Tuning a minibinder against a DinB-like protein

The target is a DinB-like domain-containing protein from Bacillales: MLTTTVSELKVLLQSVPRSFLALNPNELVQPRMEGKWSRLQILGHLCDSALHNVSRFVQMQHQTEPLSITPYHQDQWVESQQYVSAPIEEVLNLWISLNQSVIRVLSSMPETGESATCVLPDGSVVTMEWLAQDYVQHLKHHLQQIFGEHHNLGTE

The starting design is a 70-residue minibinder: MSEKDLSIEEVFKKFEKIYREFPPDEDYWSYKRRFKNFLKQNGVSEENVEEYYRQIIEMFFESFFLNDKQ

Modelled complex:
Amino acid sequence: MLTTTVSELKVLLQSVPRSFLALNPNELVQPRMEGKWSRLQILGHLCDSALHNVSRFVQMQHQTEPLSITPYHQDQWVESQQYVSAPIEEVLNLWISLNQSVIRVLSSMPETGESATCVLPDGSVVTMEWLAQDYVQHLKHHLQQIFGEHHNLGTE
Amino acid sequence: MSEKDLSIEEVFKKFEKIYREFPPDEDYWSYKRRFKNFLKQNGVSEENVEEYYRQIIEMFFESFFLNDKQ
């Protein structure tokens, strides 16, 4: 249900920026392990995700045929955006602004938009509601990468 | 265990134990596919795998990130 997805995003917009800025700046810009993205680059990837998905949410509302989802080349996007050397606050402000746009689109969508469909790369057909929920799940997955490794899983 | 009434809590506990073995930088689609296969191998029917995935990610996220009490 889009209302639930929007509420989740609003909570994240309230909490993520403060938590991200509380991390040590050197930890934000260092690769988490050899050959992997830094936390700043992961946040940048979340900006790219927001950009592509807000476009999908808008397009799906305005076409009869299911939108074909084409994956984008995430490593090329992270490199081209130069997140590795971008000012930390600029990437964070971009993430905030793009997700405010996502919230606006999802919140204002008519009920007919919620049942619009797309075709995932594996050929399965899913609804707007499913895709929006998946967008938030992807977001939470990467937030776990940014914050969760500090405490492992809290299990034995 | 998988032959009993598996709860979200039981499945979450299984996932916690193997989480450290998942590469943290694996691309999301590959990660989600492997996670959903894990769920199916551990007693979650195909029709429920998407819902279980969503709930487990939420439980996991809350255990690390959202700990304010009401």
């Amino acid at each position: 249900m889009l209302t639930t997805t929007v509420s989740e995003l609003k909570v994240l917009l309230q909490s993520v920026p403060r938590s991200f800025l509380a991390l040590n700046p050197n930890e934000l810009v260092q690769p988490r392990m050899e050959g992997k993205w830094s936390r700043l680059q992961i946040l940048g990837h979340l900006c790219d995700s927001a950009l592509h998905n807000v476009s999908r949410f808008v397009q799906m509302q305005h076409q009869t045929e299911p939108l074909s989802i084409t994956p984008y080349h995430q490593d090329q996007w992270v490199e081209s955006q130069q997140y590795v050397s971008a000012p930390i606050e600029e990437v964070l402000n971009l993430w905030i602004s793009l997700n405010q746009s996502v919230i606006r689109v999802l919140s204002s969508m008519p009920e007919t938009g919620e049942s619009a469909t797309c075709v995932l790369p594996d050929g399965s057909v899913v609804t707007m509601e499913w895709l929006a929920q998946d967008y938030v799940q992807h977001l939470k997955h990467h937030l776990q990468q940014i914050f969760g490794e500090h405490h492992n899983l809290g299990t034995e | 265990m998988s032959e009993k009434d598996l709860s979200i809590e039981e499945v979450f506990k299984k996932f916690e134990k193997i989480y450290r073995e998942f590469p943290p930088d694996e691309d999301y689609w590959s990660y989600k596919r492997r996670f959903k296969n894990f769920l199916k191998q551990n007693g979650v029917s195909e029709e429920n795998v998407e819902e279980y995935y969503r709930q487990i990610i939420e439980m996991f996220f809350e255990s690390f990130f959202l700990n304010d009490k009401q």

The site is mostly helical. One target helix presents a polar face of D134, Q137, H138, K140, H141, Q144 and Q145, where the binder rests Y28 and Y31 and forms salt bridges through K32 and E58. Alongside lies a greasier patch of target L12, V16, L143 and F147, covered by binder F61 and F65. Every structure and binding effect here is computed, not measured.

Each round mutates the incumbent, the best design so far. Mutations always belong to the binder.

Round 1: What do E16→R, K32→E and I57→T do together?

Result: The variant ranks worse and is dropped, with no reliable pose to inspect. K32, on binder helix 2, pairs with target D134, so a glutamate there would turn attraction into repulsion. That is a plausible cause, though the other mutations may contribute.

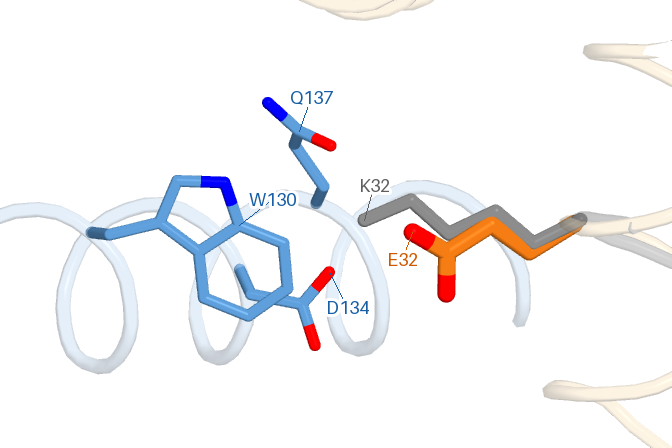
K32→E overlaid on the earlier pose, with the old side chain gray, the new one orange, and target W130, D134 and Q137 blue. These views use one predicted model apiece and draw its polar contacts as dashes; the text counts only contacts that most of the models share.

Round 2: What about I57→V alone?

Result: Predicted binding is about the same, and the starting design stays. I57, on binder helix 3, only grazes target Q137 and K140. Valine, one carbon smaller, gives up that touch at no apparent cost.

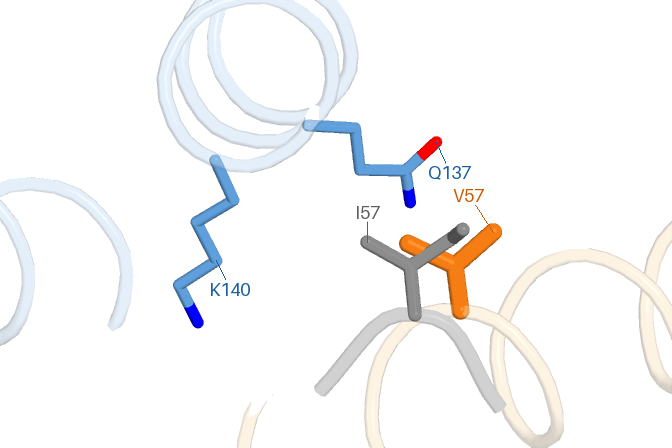
I57→V beside target Q137 and K140.

Round 3: How does E26→N fare?

Result: It is predicted to improve binding and becomes the incumbent. The glutamate, in the loop before binder helix 2, has no lasting partner. Asparagine lies against target W37, hydrogen-bonds to Q145 and makes a backbone hydrogen bond with Q74. Nearby, binder D25 gains a backbone bond to target H141, while binder P24 loses its own to Q145. A shorter, neutral amide seems to seat this loop better.

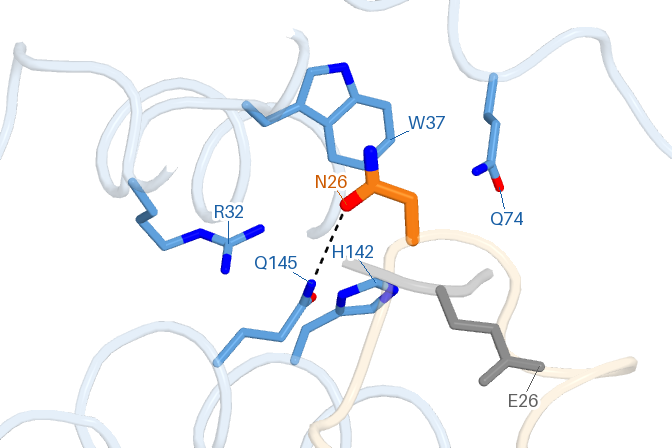
E26→N, with the old binder overlaid on the new pose, near target W37, Q74 and Q145.

Round 4: What happens with F22→G?

Result: This is a predicted loss, so F22 stays. Neither residue holds a target contact, yet along the same binder loop, D25 loses its bond to target H141 and N26 its bond to target Q145. Other contacts appear, but flexible glycine may loosen a loop that phenylalanine supports.

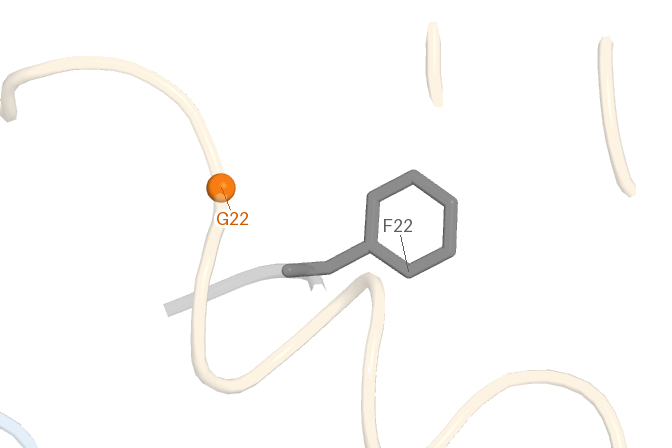
F22→G, with no target residue close enough to draw.

Round 5: What comes of F15→Y, E16→Q and N67→Y?

Result: The trio ranks better and is carried forward. On binder helix 1, the hydroxyl added at Y15 allows a hydrogen bond to target Q144, which phenylalanine cannot make. Binder Q16 and Y67 find no consistent partner in this model. The new bond is an attractive explanation, but no mutation is tested alone.

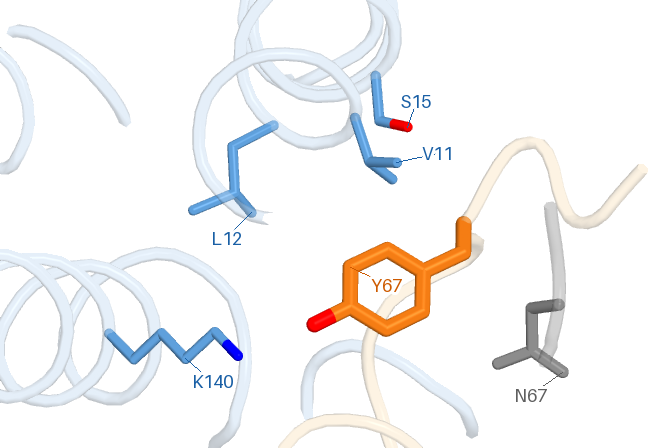
N67→Y, with the old binder overlaid on the new pose, near target V11, L12 and S15.

Round 6: And P24→D, Y28→F and Y67→F?

Result: Together they are predicted to impair binding, and the incumbent stands. F28 still lies against target Q137, H138 and H141 but lacks the hydroxyl that bonds to D134. D24 trades proline's packing for polar contacts, including a salt bridge to target R32, and binder Y15 and N26 lose hydrogen bonds. The blame cannot be divided among the mutations.

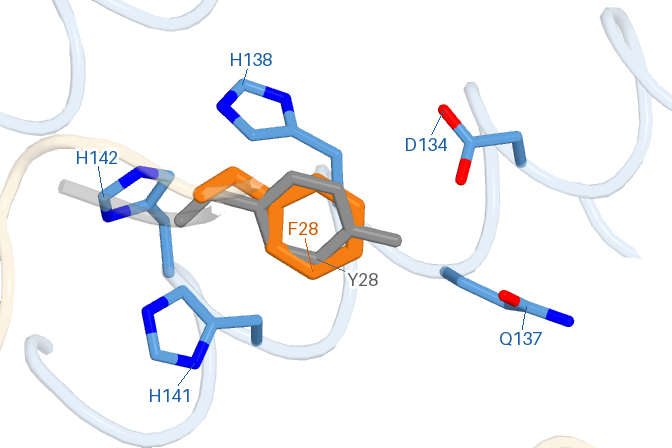
Y28→F among target D134, Q137, H138 and H141.

Round 7: What is the effect of F12→Y with E58→D?

Result: The pair brings a predicted gain, and both are kept. On binder helix 3, the shorter D58 retains the salt bridge to target K140 and adds a hydrogen bond to Q137, despite sitting near the target's negative E8. Binder F61 also settles against K140. Position 12 makes no regular target contact either way, though an indirect contribution is possible.

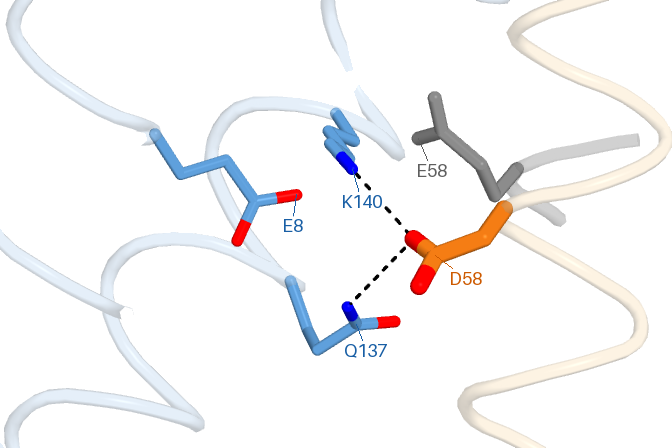
E58→D with target E8, Q137 and K140.

Round 8: How do Y28→S and F65→S fare?

Result: The variant ranks far worse and is discarded. It cannot be placed reliably on the target. In the incumbent, Y28 covers the area around target H138 and H141, while F65 covers target S15, V16, S19 and F147. Serine is probably too small to stand in for these rings.

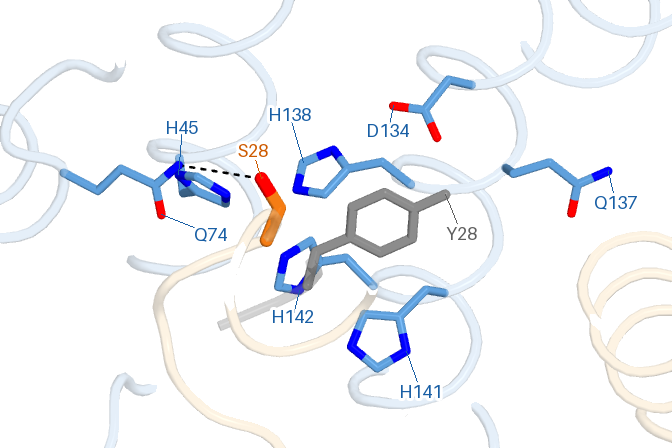
Y28→S near target D134, Q137, H138 and H141.

Round 9: What about D27→Q, Y28→Q and L66→S?

Result: A large predicted loss leaves the incumbent in place, and the variant's pose is uncertain. D27 and L66 only brush target Q74 and S15, respectively. Glutamine at 28 can hydrogen-bond but lacks tyrosine's flat packing surface, which makes it one suspect in this set.

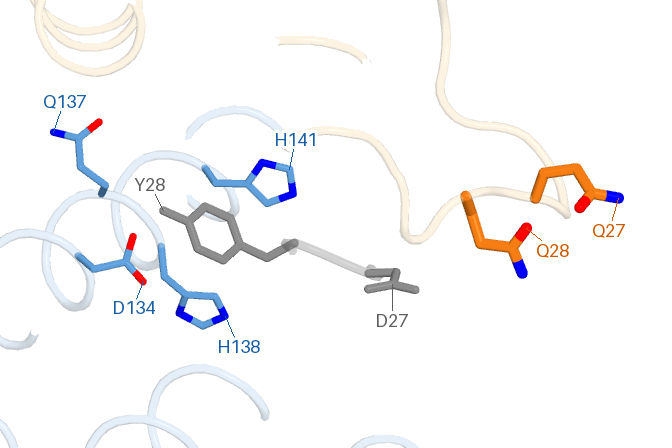
Y28→Q and D27→Q overlaid on the earlier pose, with target D134, Q137, H138 and H141.

Round 10: What do Y31→R and F60→L do?

Result: They are predicted to diminish binding sharply and are dropped. No trustworthy pose emerges. The incumbent rests Y31 on target H141 and F60 on target Q144 and L153, so lost aromatic packing at either spot could be responsible.

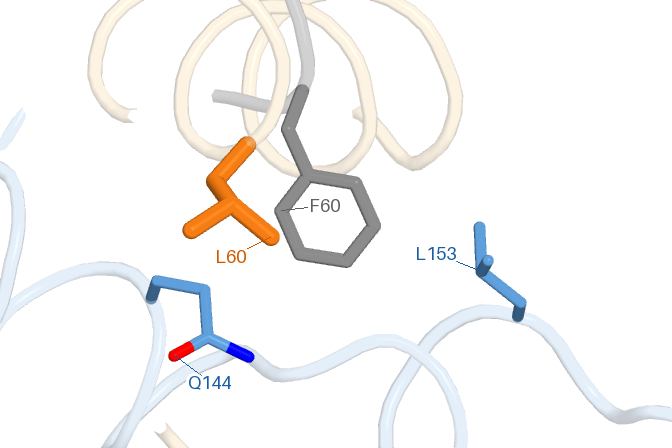
F60→L beside target Q144 and L153.

Round 11: What follows from K32→Q, F61→P and Y67→W?

Result: This set ranks far worse and is rejected, without a dependable pose. Glutamine cannot keep the salt bridge to target D134. Proline removes the ring lying on target L12, K140 and L143, and may also distort binder helix 3. The role of W67 is unknown.

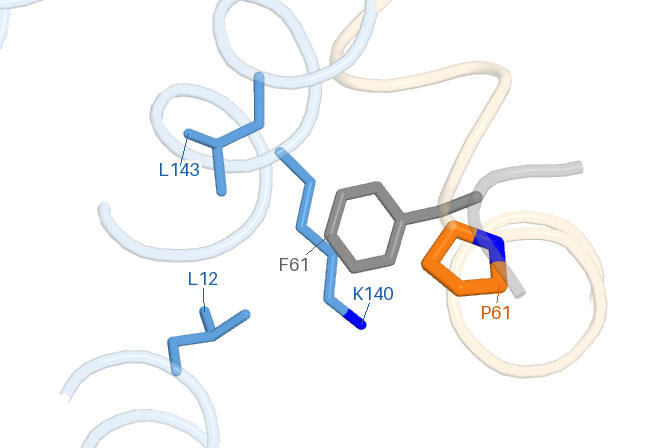
F61→P overlaid on the earlier pose, with target L12, K140 and L143.

Round 12: How does W29→Y do?

Result: It is predicted to boost binding and joins the incumbent. On binder helix 2, tryptophan leans on target L120 and P121, whereas the smaller tyrosine merely skims target D134. The contacts do not explain the gain.

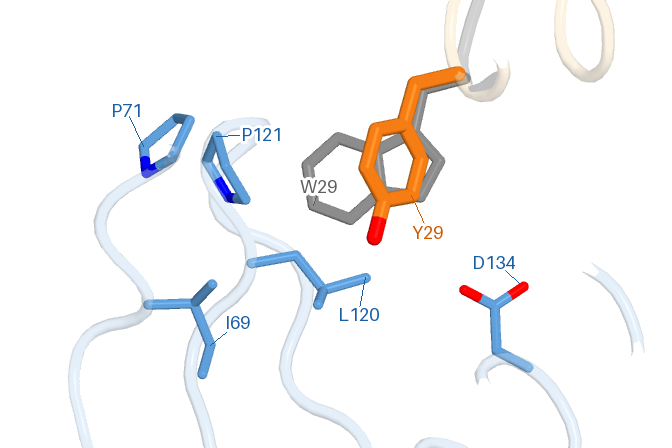
W29→Y near target L120, P121 and D134.

Round 13: What happens with D27→N, I57→L and S63→R?

Result: The predicted loss is large, and none is kept. In the incumbent, D27 and I57 lightly touch target Q74 and Q137, respectively, and S63 has no stable partner. With the variant's pose unresolved, these sparse contacts offer no explanation.

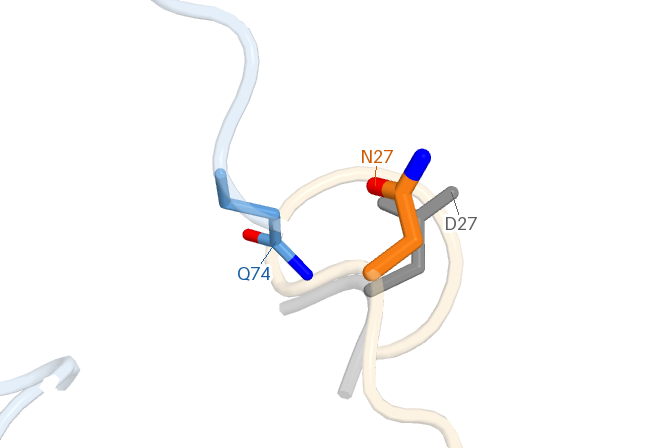
D27→N overlaid on the earlier pose, beside target Q74.

Round 14: What if D27→N is paired with N37→K?

Result: The pair ranks far worse, so the incumbent holds. Neither new residue steadily engages the target, and the interface changes little. Both mutations make the binder more positive, and aspartate just before a helix often stabilizes its start, so charge or folding could be involved.

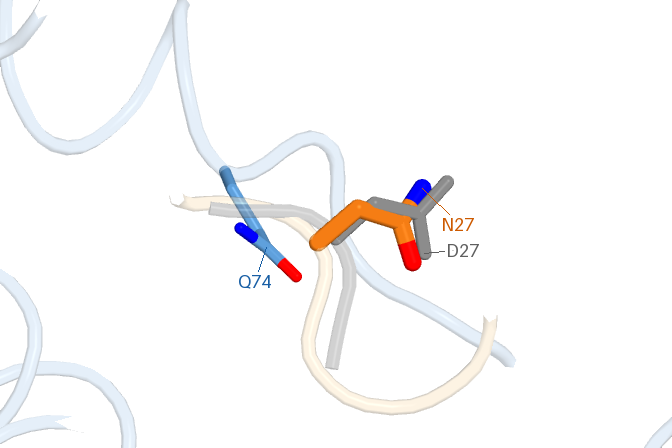
D27→N beside target Q74.

Round 15: How does F22→G fare on the present incumbent?

Result: It is predicted to impair binding severely and is again rejected. This time no convincing pose is found. F22 still has no lasting target contact, which supports the idea that it shapes the binder's loop.

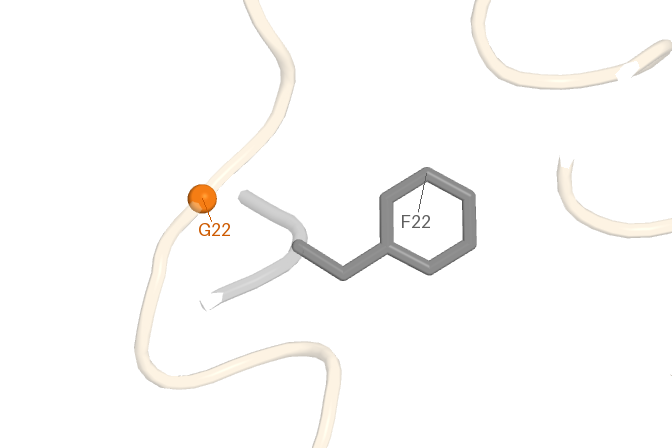
F22→G overlaid on the earlier pose, with no target residue close enough to draw.

Round 16: What about R20→K with D27→N?

Result: The variant ranks far worse and is set aside. K20, on binder helix 1, picks up a glancing contact with target G154, N27 brushes target Q74 as aspartate does, and binder Y67 slips off target L12. These shifts seem small for such a loss. D27→N is a recurring suspect, though it never appears alone.

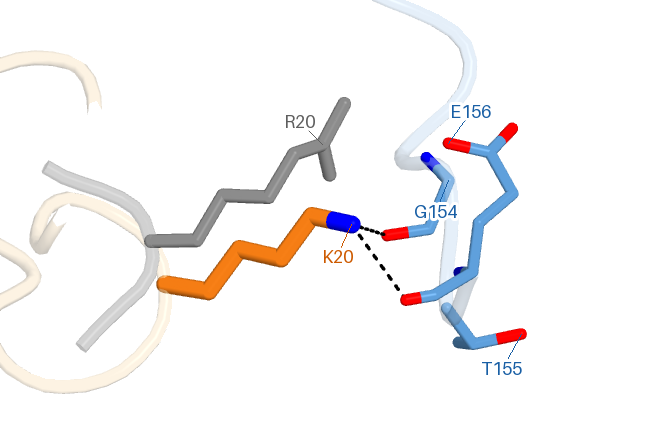
R20→K near target G154, T155 and E156.

Round 17: What does I57→L do by itself?

Result: It gives a large predicted loss, so I57 stays. Leucine skims target K140 and Q144 as well as Q137, while binder F64 loses its packing against target Q144 and binder Y67 against target L12. Since valine is tolerated in an earlier design, branching next to the backbone may matter here. This mutation could also account for round 13.

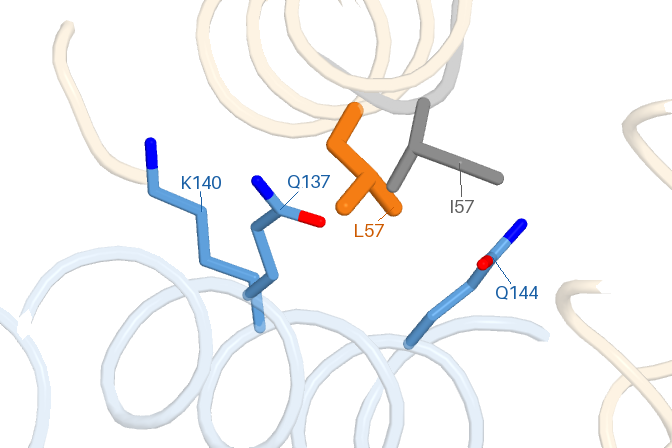
I57→L beside target Q137, K140 and Q144.

The best design is the incumbent from round 12, which ranks far better than the start and has a confidently predicted interface. It carries F12→Y, F15→Y, E16→Q, E26→N, W29→Y, E58→D and N67→Y.

Its sequence is: MSEKDLSIEEVYKKYQKIYREFPPDNDYYSYKRRFKNFLKQNGVSEENVEEYYRQIIDMFFESFFLYDKQ

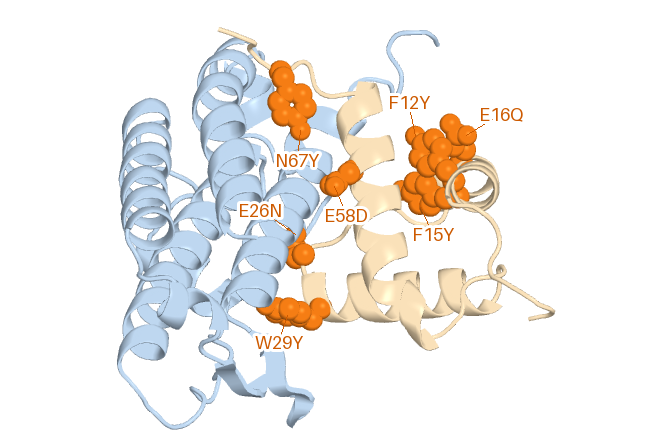
The final complex, with the target pale blue, the binder pale orange and the side chains that differ from the start as orange spheres.

So what does this target want? On its polar face, the predictions favor aromatic rings combined with well-placed polar groups. Binder Y28 and Y31 cover target H141, binder Y28 and K32 engage target D134, and binder D58 links target Q137 and K140. The best-isolated gains are a small neutral amide at binder position 26, facing target W37, Q74 and Q145, and tyrosine in place of tryptophan at 29.

Toward the greasier patch, the models favor large rings: binder F60, F61, F64, F65 and Y67 spread across target L12, V16, L143, Q144 and F147. Replacing interface rings with nonaromatic residues, or removing the charge from binder D27 or K32, looks unwise, although that evidence comes from combined mutations. Single mutations argue against glycine at binder position 22 and leucine at 57, so even residues that hardly meet the target can matter to predicted binding.